Interviewer: The target is a HEAT repeat domain-containing protein from Methanomicrobiales: MSYMDIENLSMDELLKLLRHREIEIRWRAARALGSCGGDAVNPLIARLYDDDQNVRMLSIWSLGRIGDKRAIGPISRALHDPDTMIQIASEGALSRLRRS

The starting nanobody, numbered sequentially, is: QVQLVESGGGSVQAGGSLRLSCAASGSTLSNRVKAWFRQAPGKGREGVAVIFPDGTSMDAVKGRFTISQDNAKNTLYLQMNSLKPEDTAMYYCAAEGPGVWGSGGSIEDNFSYWGQGTQVTVSS

Here is the predicted structure of the unmutated complex.
């Protein structure tokens, strides 16, 4: 799936790609989800509890890009994630959400 | 095999800025995920920032740190602004290793190549 136009995929397809074996596809899907607007917010919040630490990090990043304040509470809990990269992603996303 | 060498650390007063560099040799960084980590005395190592091959990145510590890359120089950077005493740590650059990102571990586990570290000391 290299160089496929991921940005034209459906939201459901993009959510599945957050688990893709190739890292480039994962972050491009997260970036595209960040442009989907409010419809992606609740599905992405659900993924903050994913067993895959990479899915959690990328979902936080996408939520910060969407800018919907519904994500503030859920992301605030991720400040306590045991993974320090997820803690940093959570701080960055909260900073964006509180300014918007 | 990739070798990473950090530079640019040093002592600075609170409020100051530093720019860390990470020069790579042996292979290019351009198609790898790259990150900066730090470890303060008596604490575990923690992530600071991550950058993907296309130059997109995740936000660094409260918007004060910015990761960037220069693919022509095979070099990774960390711009650190508004430094605080709590930023005092050994800073390491790291690059994605071979294989796939797995579940059930830490994001740090995705990185197989590490530099020796460069010390940043921020005095009040």
């Amino acid at each position: 799936m290299s160089y496929m136009d991921i940005e034209n995929l459906s939201m459901d397809e993009l959510l599945k790609l957050l688990r893709h074996r190739e890292i480039e596809i994962r972050w491009r899907a997260a970036r595209a989800l960040g442009s989907c607007g409010g419809d992606a917010v609740n599905p992405l919040i659900a993924r903050l509890y994913d067993d895959d630490q990479n899915v959690r990090m990328l979902s936080i990043w996408s939520l910060g890009r969407i800018g919907d304040k519904r994500a503030i509470g859920p992301i605030s809990r991720a400040l306590h994630d045991p993974d320090t990269m997820i803690q940093i992603a959570s701080e960055g996303a909260l900073s964006r959400l509180r300014r918007s | 095999q990739v070798q990473l060498v950090e530079s640019g650390g040093g002592s600075v007063q609170a409020g100051g800025s530093l720019r860390l560099s990470c020069a790579a040799s042996g292979s290019t960084l351009s198609n790898r995920v790259k990150a900066w980590f730090r470890q303060a005395p008596g604490k575990g190592r923690e992530g600071v920032a991550v950058i993907f091959p296309d130059g997109t990145s995740m936000d660094a510590v409260k918007g004060r740190f910015t990761i960037s890359q220069d693919n022509a120089k095979n070099t990774l950077y960390l711009q650190m602004n508004s430094l605080k005493p709590e930023d005092t740590a050994m800073y390491y650059c790291a690059a994605e290793g071979p294989g796939v990102w797995g579940s059930g571990g830490s994001i740090e586990d995705n990185f197989s190549y590490w530099g020796q570290g460069t010390q940043v000391t921020v005095s009040s």

Designer: All structures and binding outcomes here are computational estimates, not measurements.

Interviewer: Is binding diminished in the nanobody's Phe52Tyr/Ile107Val mutant?

Designer: Yes, predicted binding is diminished. In CDR2, Tyr52 keeps target Trp27 and adds Trp61, while in CDR3 the smaller Val107 retains isoleucine's partners. Binder Asp54 loses target Trp27, and binder Met58 loses target Trp61. This pair cannot show which edit is responsible.

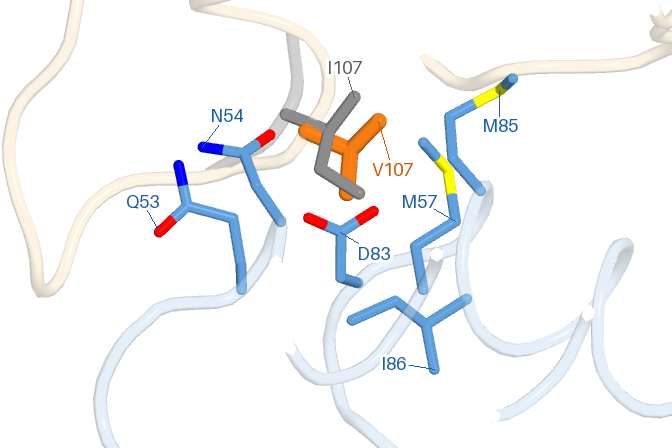
Ile107Val (old side chain gray, new orange) near target Gln53, Met57 and Met85 (blue). Here and below, any dashes link polar atoms that lie close in one sampled model; the description keeps to bonds found in a majority of the models.

Interviewer: Sort Phe52Tyr alone: stronger binder, weaker binder, or no change?

Designer: Weaker, as modelled. Tyrosine reaches target Trp61 and Ala89, but the pose shifts, and CDR3 loses backbone hydrogen bonds to target Gln53 and Asp83. Those losses may outweigh the added packing.

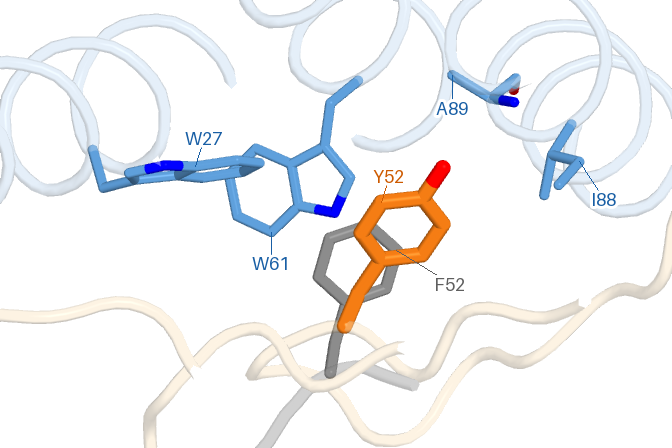
Phe52Tyr near target Trp27 and Trp61, with the old binder overlaid on the new pose.

Interviewer: What's the binding outcome of Asp54Gly/Ile107Arg?

Designer: A predicted reduction. The binder sits differently, and Gly54 gives up a salt bridge to target Arg31. Arg107 finds no stable partner, whereas isoleucine lies against target Met57, Met85 and Ile86. That greasy patch probably suits a charge poorly, though either edit could contribute.

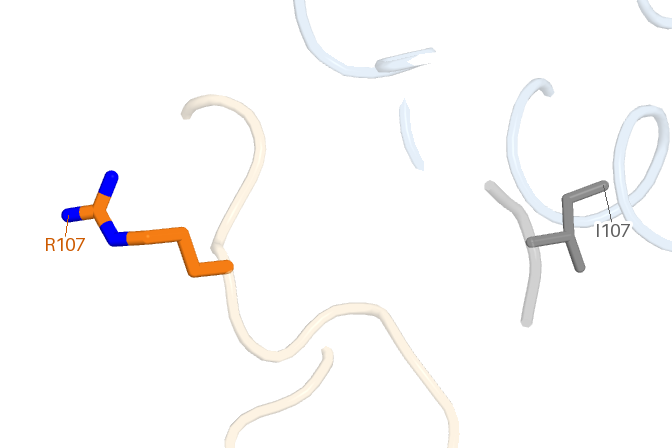
Ile107Arg, with the old binder overlaid on the new pose.

Interviewer: Would Met58Phe make binding worse or better?

Designer: Worse, by prediction. This CDR2 residue trades target Met57 for Ile88 and Gly92, keeping Trp61 and Ala89. The contacts don't explain the decline.

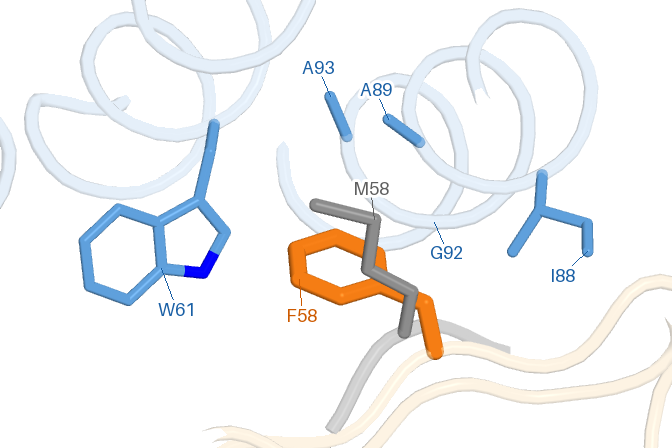
Met58Phe near target Trp61 and Ile88, with the old binder overlaid on the new pose.

Interviewer: Say Val33Phe goes in. Gain, loss, or no real change?

Designer: A large predicted gain, so this mutant replaces the start as the incumbent. Valine in CDR1 only grazes target Ile23, whereas phenylalanine rests against Trp27 and Met57, plausibly filling a hydrophobic gap. The pose also shifts, and binder Glu96 gains a hydrogen bond to target Trp27.

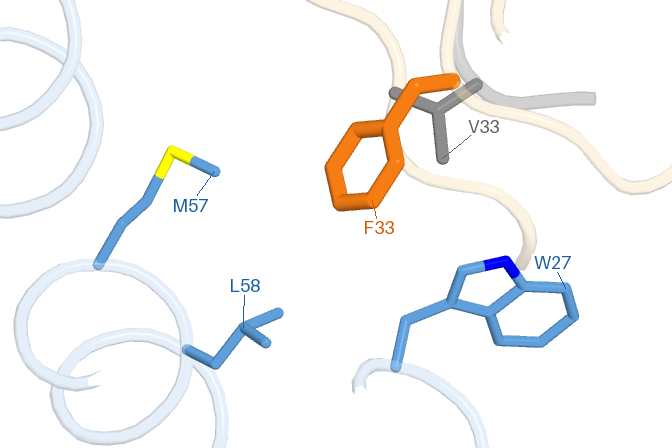
Val33Phe near target Trp27 and Met57, with the old binder overlaid on the new pose.

Interviewer: Any binding benefit from Met58Tyr?

Designer: No predicted benefit, no harm, so methionine stays. In this pose both side chains meet target Ile88, Ala89 and Gly92. Tyrosine's extra reach to target Arg96 apparently adds little.

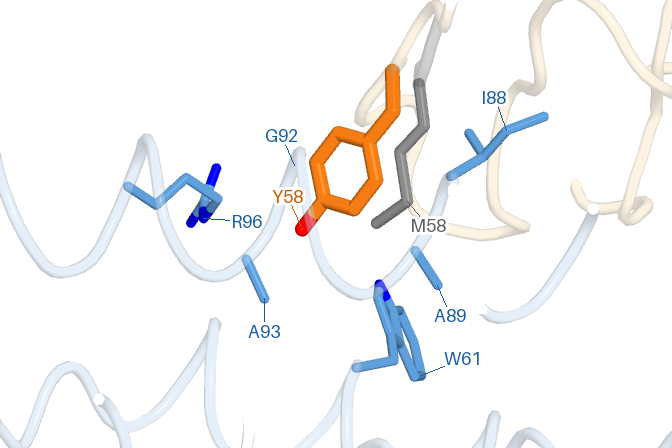
Met58Tyr beside target Ile88, Ala89, Gly92 and Arg96.

Interviewer: Does Glu96Arg diminish binding?

Designer: Yes, in the prediction. This CDR3 arginine forms a salt bridge with target Glu24 but forfeits the hydrogen bond to Trp27, and binder Phe33 loses target Met57. The charge pair may not repay the disturbed packing.

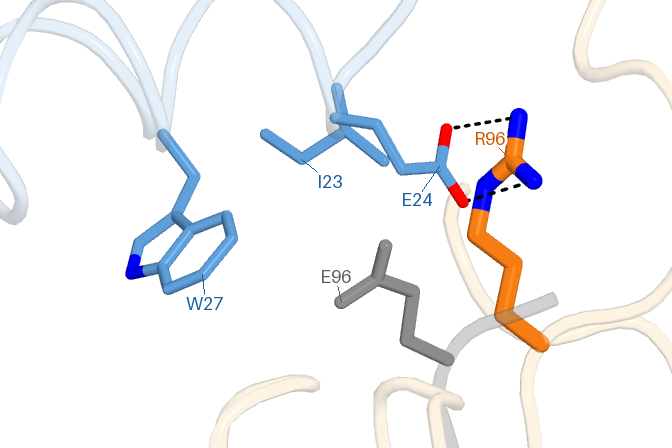
Glu96Arg beside target Ile23, Glu24 and Trp27.

Interviewer: Where does Asn31Gly/Gly99Arg fall: stronger, weaker, or unchanged?

Designer: Weaker, as computed. These CDR1 and CDR3 positions go from glancing contact to nothing persistent. Hydrogen bonds to target Trp27 and Asn54 disappear elsewhere, so adding and removing glycines may act indirectly, through loop shape.

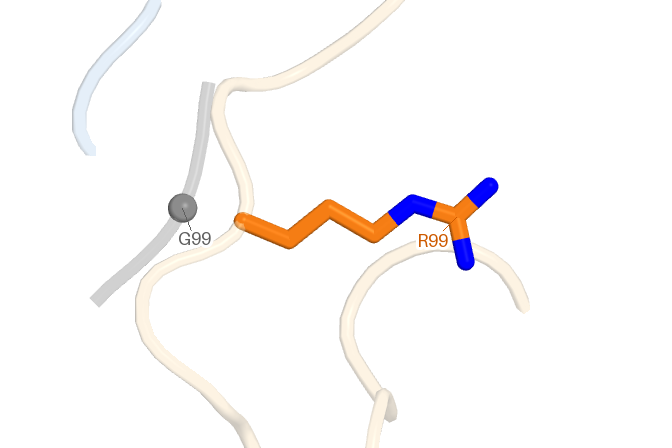
Gly99Arg in the binder.

Interviewer: What comes of Phe52Asp?

Designer: A reduction in predicted binding. Aspartate gains a hydrogen bond to target Trp61 and a salt bridge to target Arg96, but loses Met57. Polar bonds may not offset the cost of stripping water from a charge beside this hydrophobic surface.

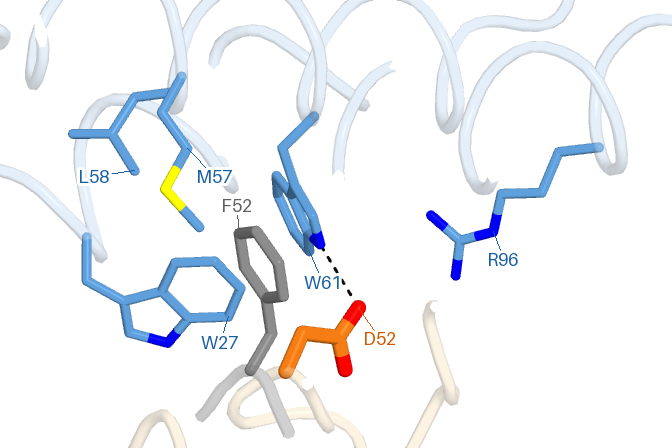
Phe52Asp near target Met57, Trp61 and Arg96.

Interviewer: Hypothetically, would Asp59Ser/Gly104Ala bind worse or better?

Designer: Far worse, as modelled. Ser59 in CDR2 and Ala104 in CDR3 only brush the target, yet hydrogen bonds to target Trp27 and Asn54 vanish elsewhere. CDR3 might need glycine's backbone freedom, but neither edit is isolated.

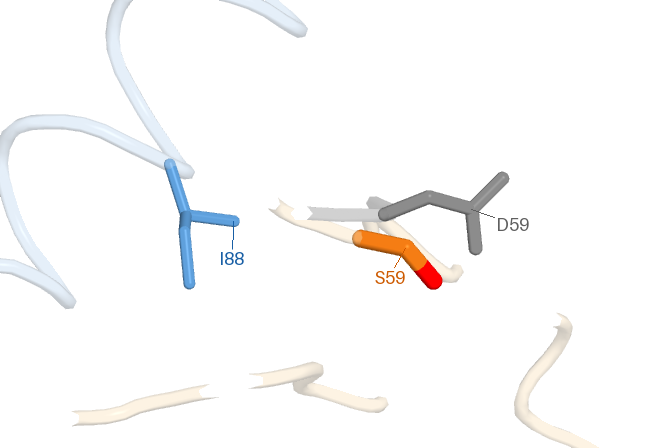
Asp59Ser beside target Ile88.

Interviewer: Suppose the binder carries Asn110Met. Gain, loss, or no real change?

Designer: A predicted gain, making this the incumbent. The CDR3 residue keeps target Ile23 and exchanges a hydrogen bond to Asn54 for packing against Met57. A flexible, nonpolar side chain seems to suit those hydrophobic neighbors.

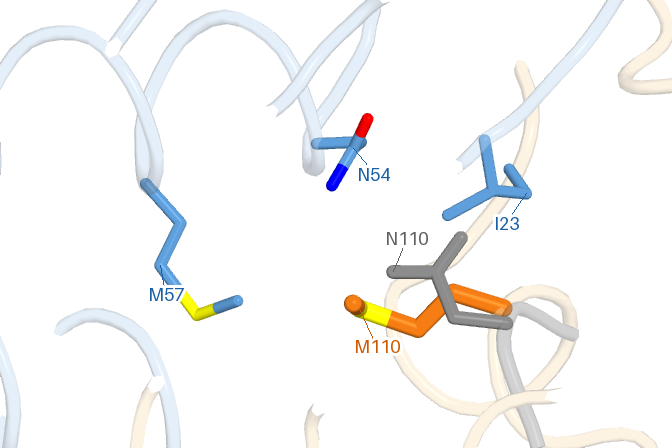
Asn110Met among target Ile23, Asn54 and Met57.

Interviewer: Does Ile107Tyr bring any benefit?

Designer: None. It's a large predicted liability. Tyrosine touches the same target residues, but binder positions 105 and 107 both lose backbone hydrogen bonds to target Gln53. The bulkier ring may push the loop out of place.

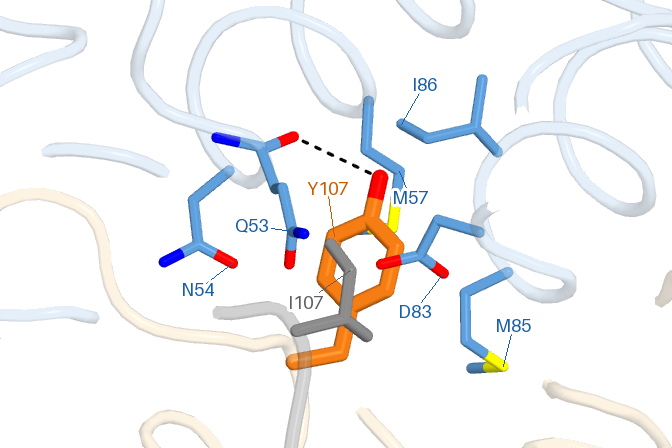
Ile107Tyr among target Gln53, Met57, Met85 and Ile86.

Interviewer: Is binding diminished with Phe52Tyr/Ser106Arg?

Designer: No, predicted binding is enhanced, and both edits join the incumbent. Tyr52 adds target Trp27 to Met57 and Trp61, while Arg106 in CDR3 leans on target Gln53, which serine hardly reaches. Phe52Tyr alone is unfavorable in the starting design, so the difference could reflect Arg106, the intervening edits, or both.

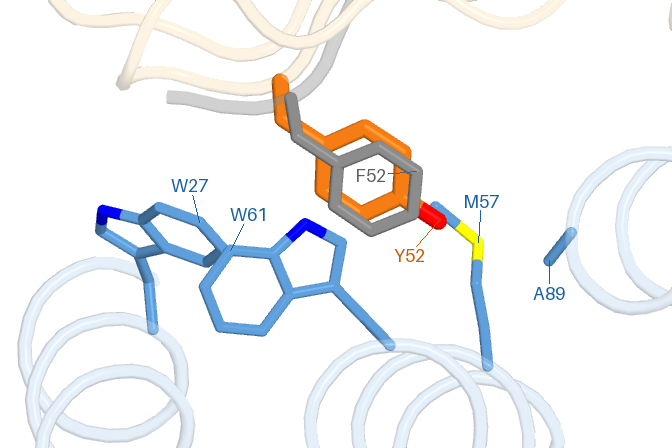
Phe52Tyr beside target Trp27, Met57 and Trp61.

Interviewer: Classify Trp101Pro/Gly105Asp: stronger, weaker, or no change?

Designer: Far weaker, by prediction. In CDR3, Trp101 lies against target Arg21, Ile23, Arg26 and Asn54, and proline surrenders all of that. The edited positions also lose backbone pairing with target Arg21 and Gln53. Asp105's new hydrogen bond to target Arg56 apparently cannot compensate, though each edit's share is unknown.

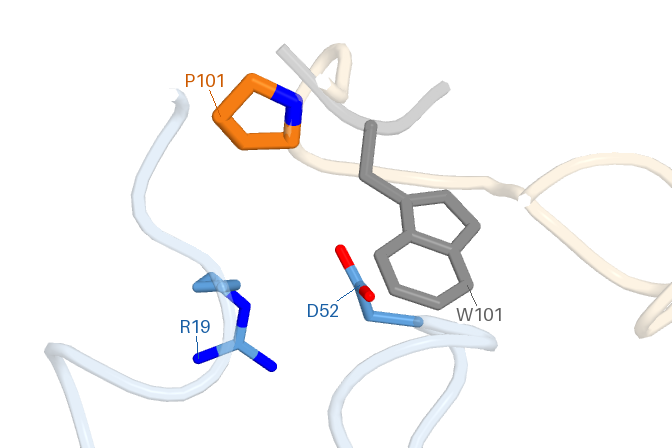
Trp101Pro near target Arg19 and Asp52, with the old binder overlaid on the new pose.

Interviewer: What's the outcome of Asp54Tyr/Thr56Ile?

Designer: A large reduction in computed binding. Tyr54 keeps target Trp27 and Ile56 settles against target Trp61, but binder Met58 leaves target Ile88, Ala89 and Gly92. Added bulk in one part of CDR2 may dislodge another.

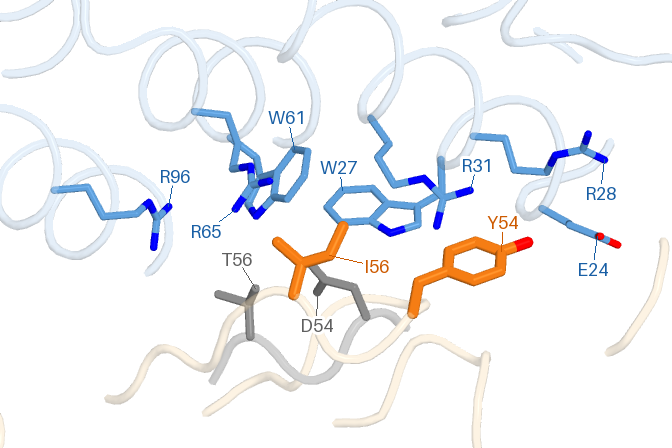
Asp54Tyr/Thr56Ile near target Trp27, Arg31 and Trp61.

Interviewer: Would Asp54Gln make it a worse binder or a better one?

Designer: Much worse, as predicted. Glutamine keeps target Trp27 and hydrogen-bonds to Arg31, but binder Gly105 and Arg106 lose their hold on target Gln53. Removing a negative charge near target arginines may matter, although the local contacts don't explain so large a drop.

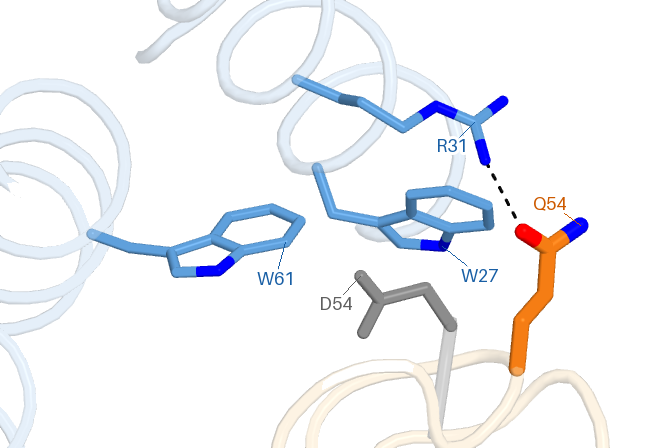
Asp54Gln beside target Trp27, Arg31 and Trp61.

Interviewer: Say Phe33Leu is introduced. Gain, loss, or neither?

Designer: A large predicted loss. Leucine still meets target Trp27 and Met57, but both it and binder Trp101 lose target Ile23. Since valine also fares poorly here, the position seems to need the ring's size and flat face.

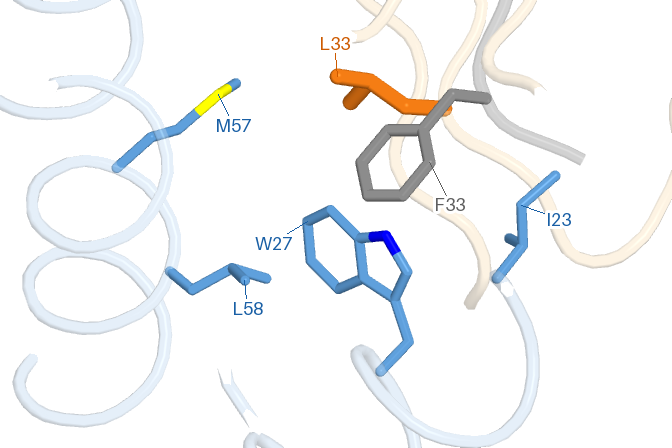
Phe33Leu among target Ile23, Trp27 and Met57.

Interviewer: Any benefit from Val100Ile?

Designer: Neither benefit nor harm is predicted, so the incumbent stands. Either CDR3 side chain rests on target Arg21, and the extra carbon finds no new partner.

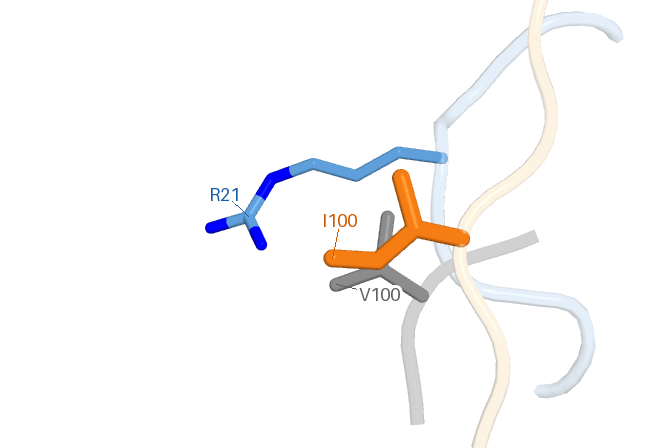
Val100Ile beside target Arg21.

Interviewer: Which design is best overall?

Designer: Val33Phe/Phe52Tyr/Ser106Arg/Asn110Met, which has a confidently modelled interface and is predicted to bind far better than the start: QVQLVESGGGSVQAGGSLRLSCAASGSTLSNRFKAWFRQAPGKGREGVAVIYPDGTSMDAVKGRFTISQDNAKNTLYLQMNSLKPEDTAMYYCAAEGPGVWGSGGRIEDMFSYWGQGTQVTVSS

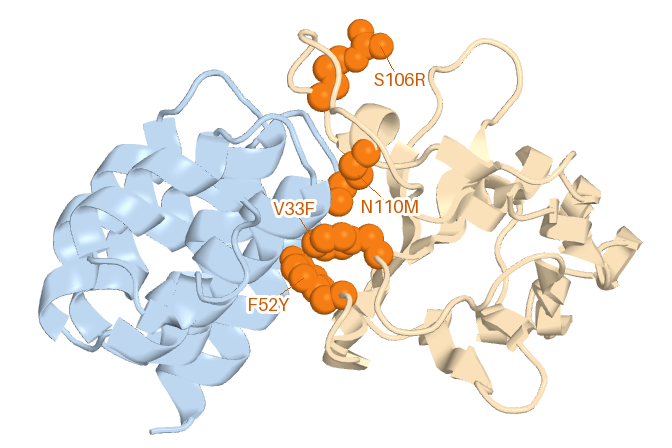
The final complex, with the target pale blue, the binder pale orange and the changed side chains as orange spheres.

Interviewer: What does this target want from a binder?

Designer: The predictions favor hydrophobic cover over target Ile23, Trp27, Met57 and Trp61. On the binder, that means phenylalanine at 33 above all, methionine at 110, and an aromatic ring at 52, with tyrosine supported only alongside Arg106.

They also favor keeping binder Trp101 against target Arg21 and Arg26, binder Ile107 against target Met85 and Ile86, and the CDR3 backbone bonded to target Gln53. Binder Asp54 is best retained, while Met58 and nearby framework residues cover the target helix from Thr84 to Gly92.

They disfavor smaller aliphatic residues at binder position 33, aspartate at 52, arginine at 96 and tyrosine at 107. Replacing CDR3 glycines looks risky too, though that evidence comes only from paired edits. A new salt bridge or hydrogen bond is no assurance of better predicted binding when existing packing or backbone bonds are lost.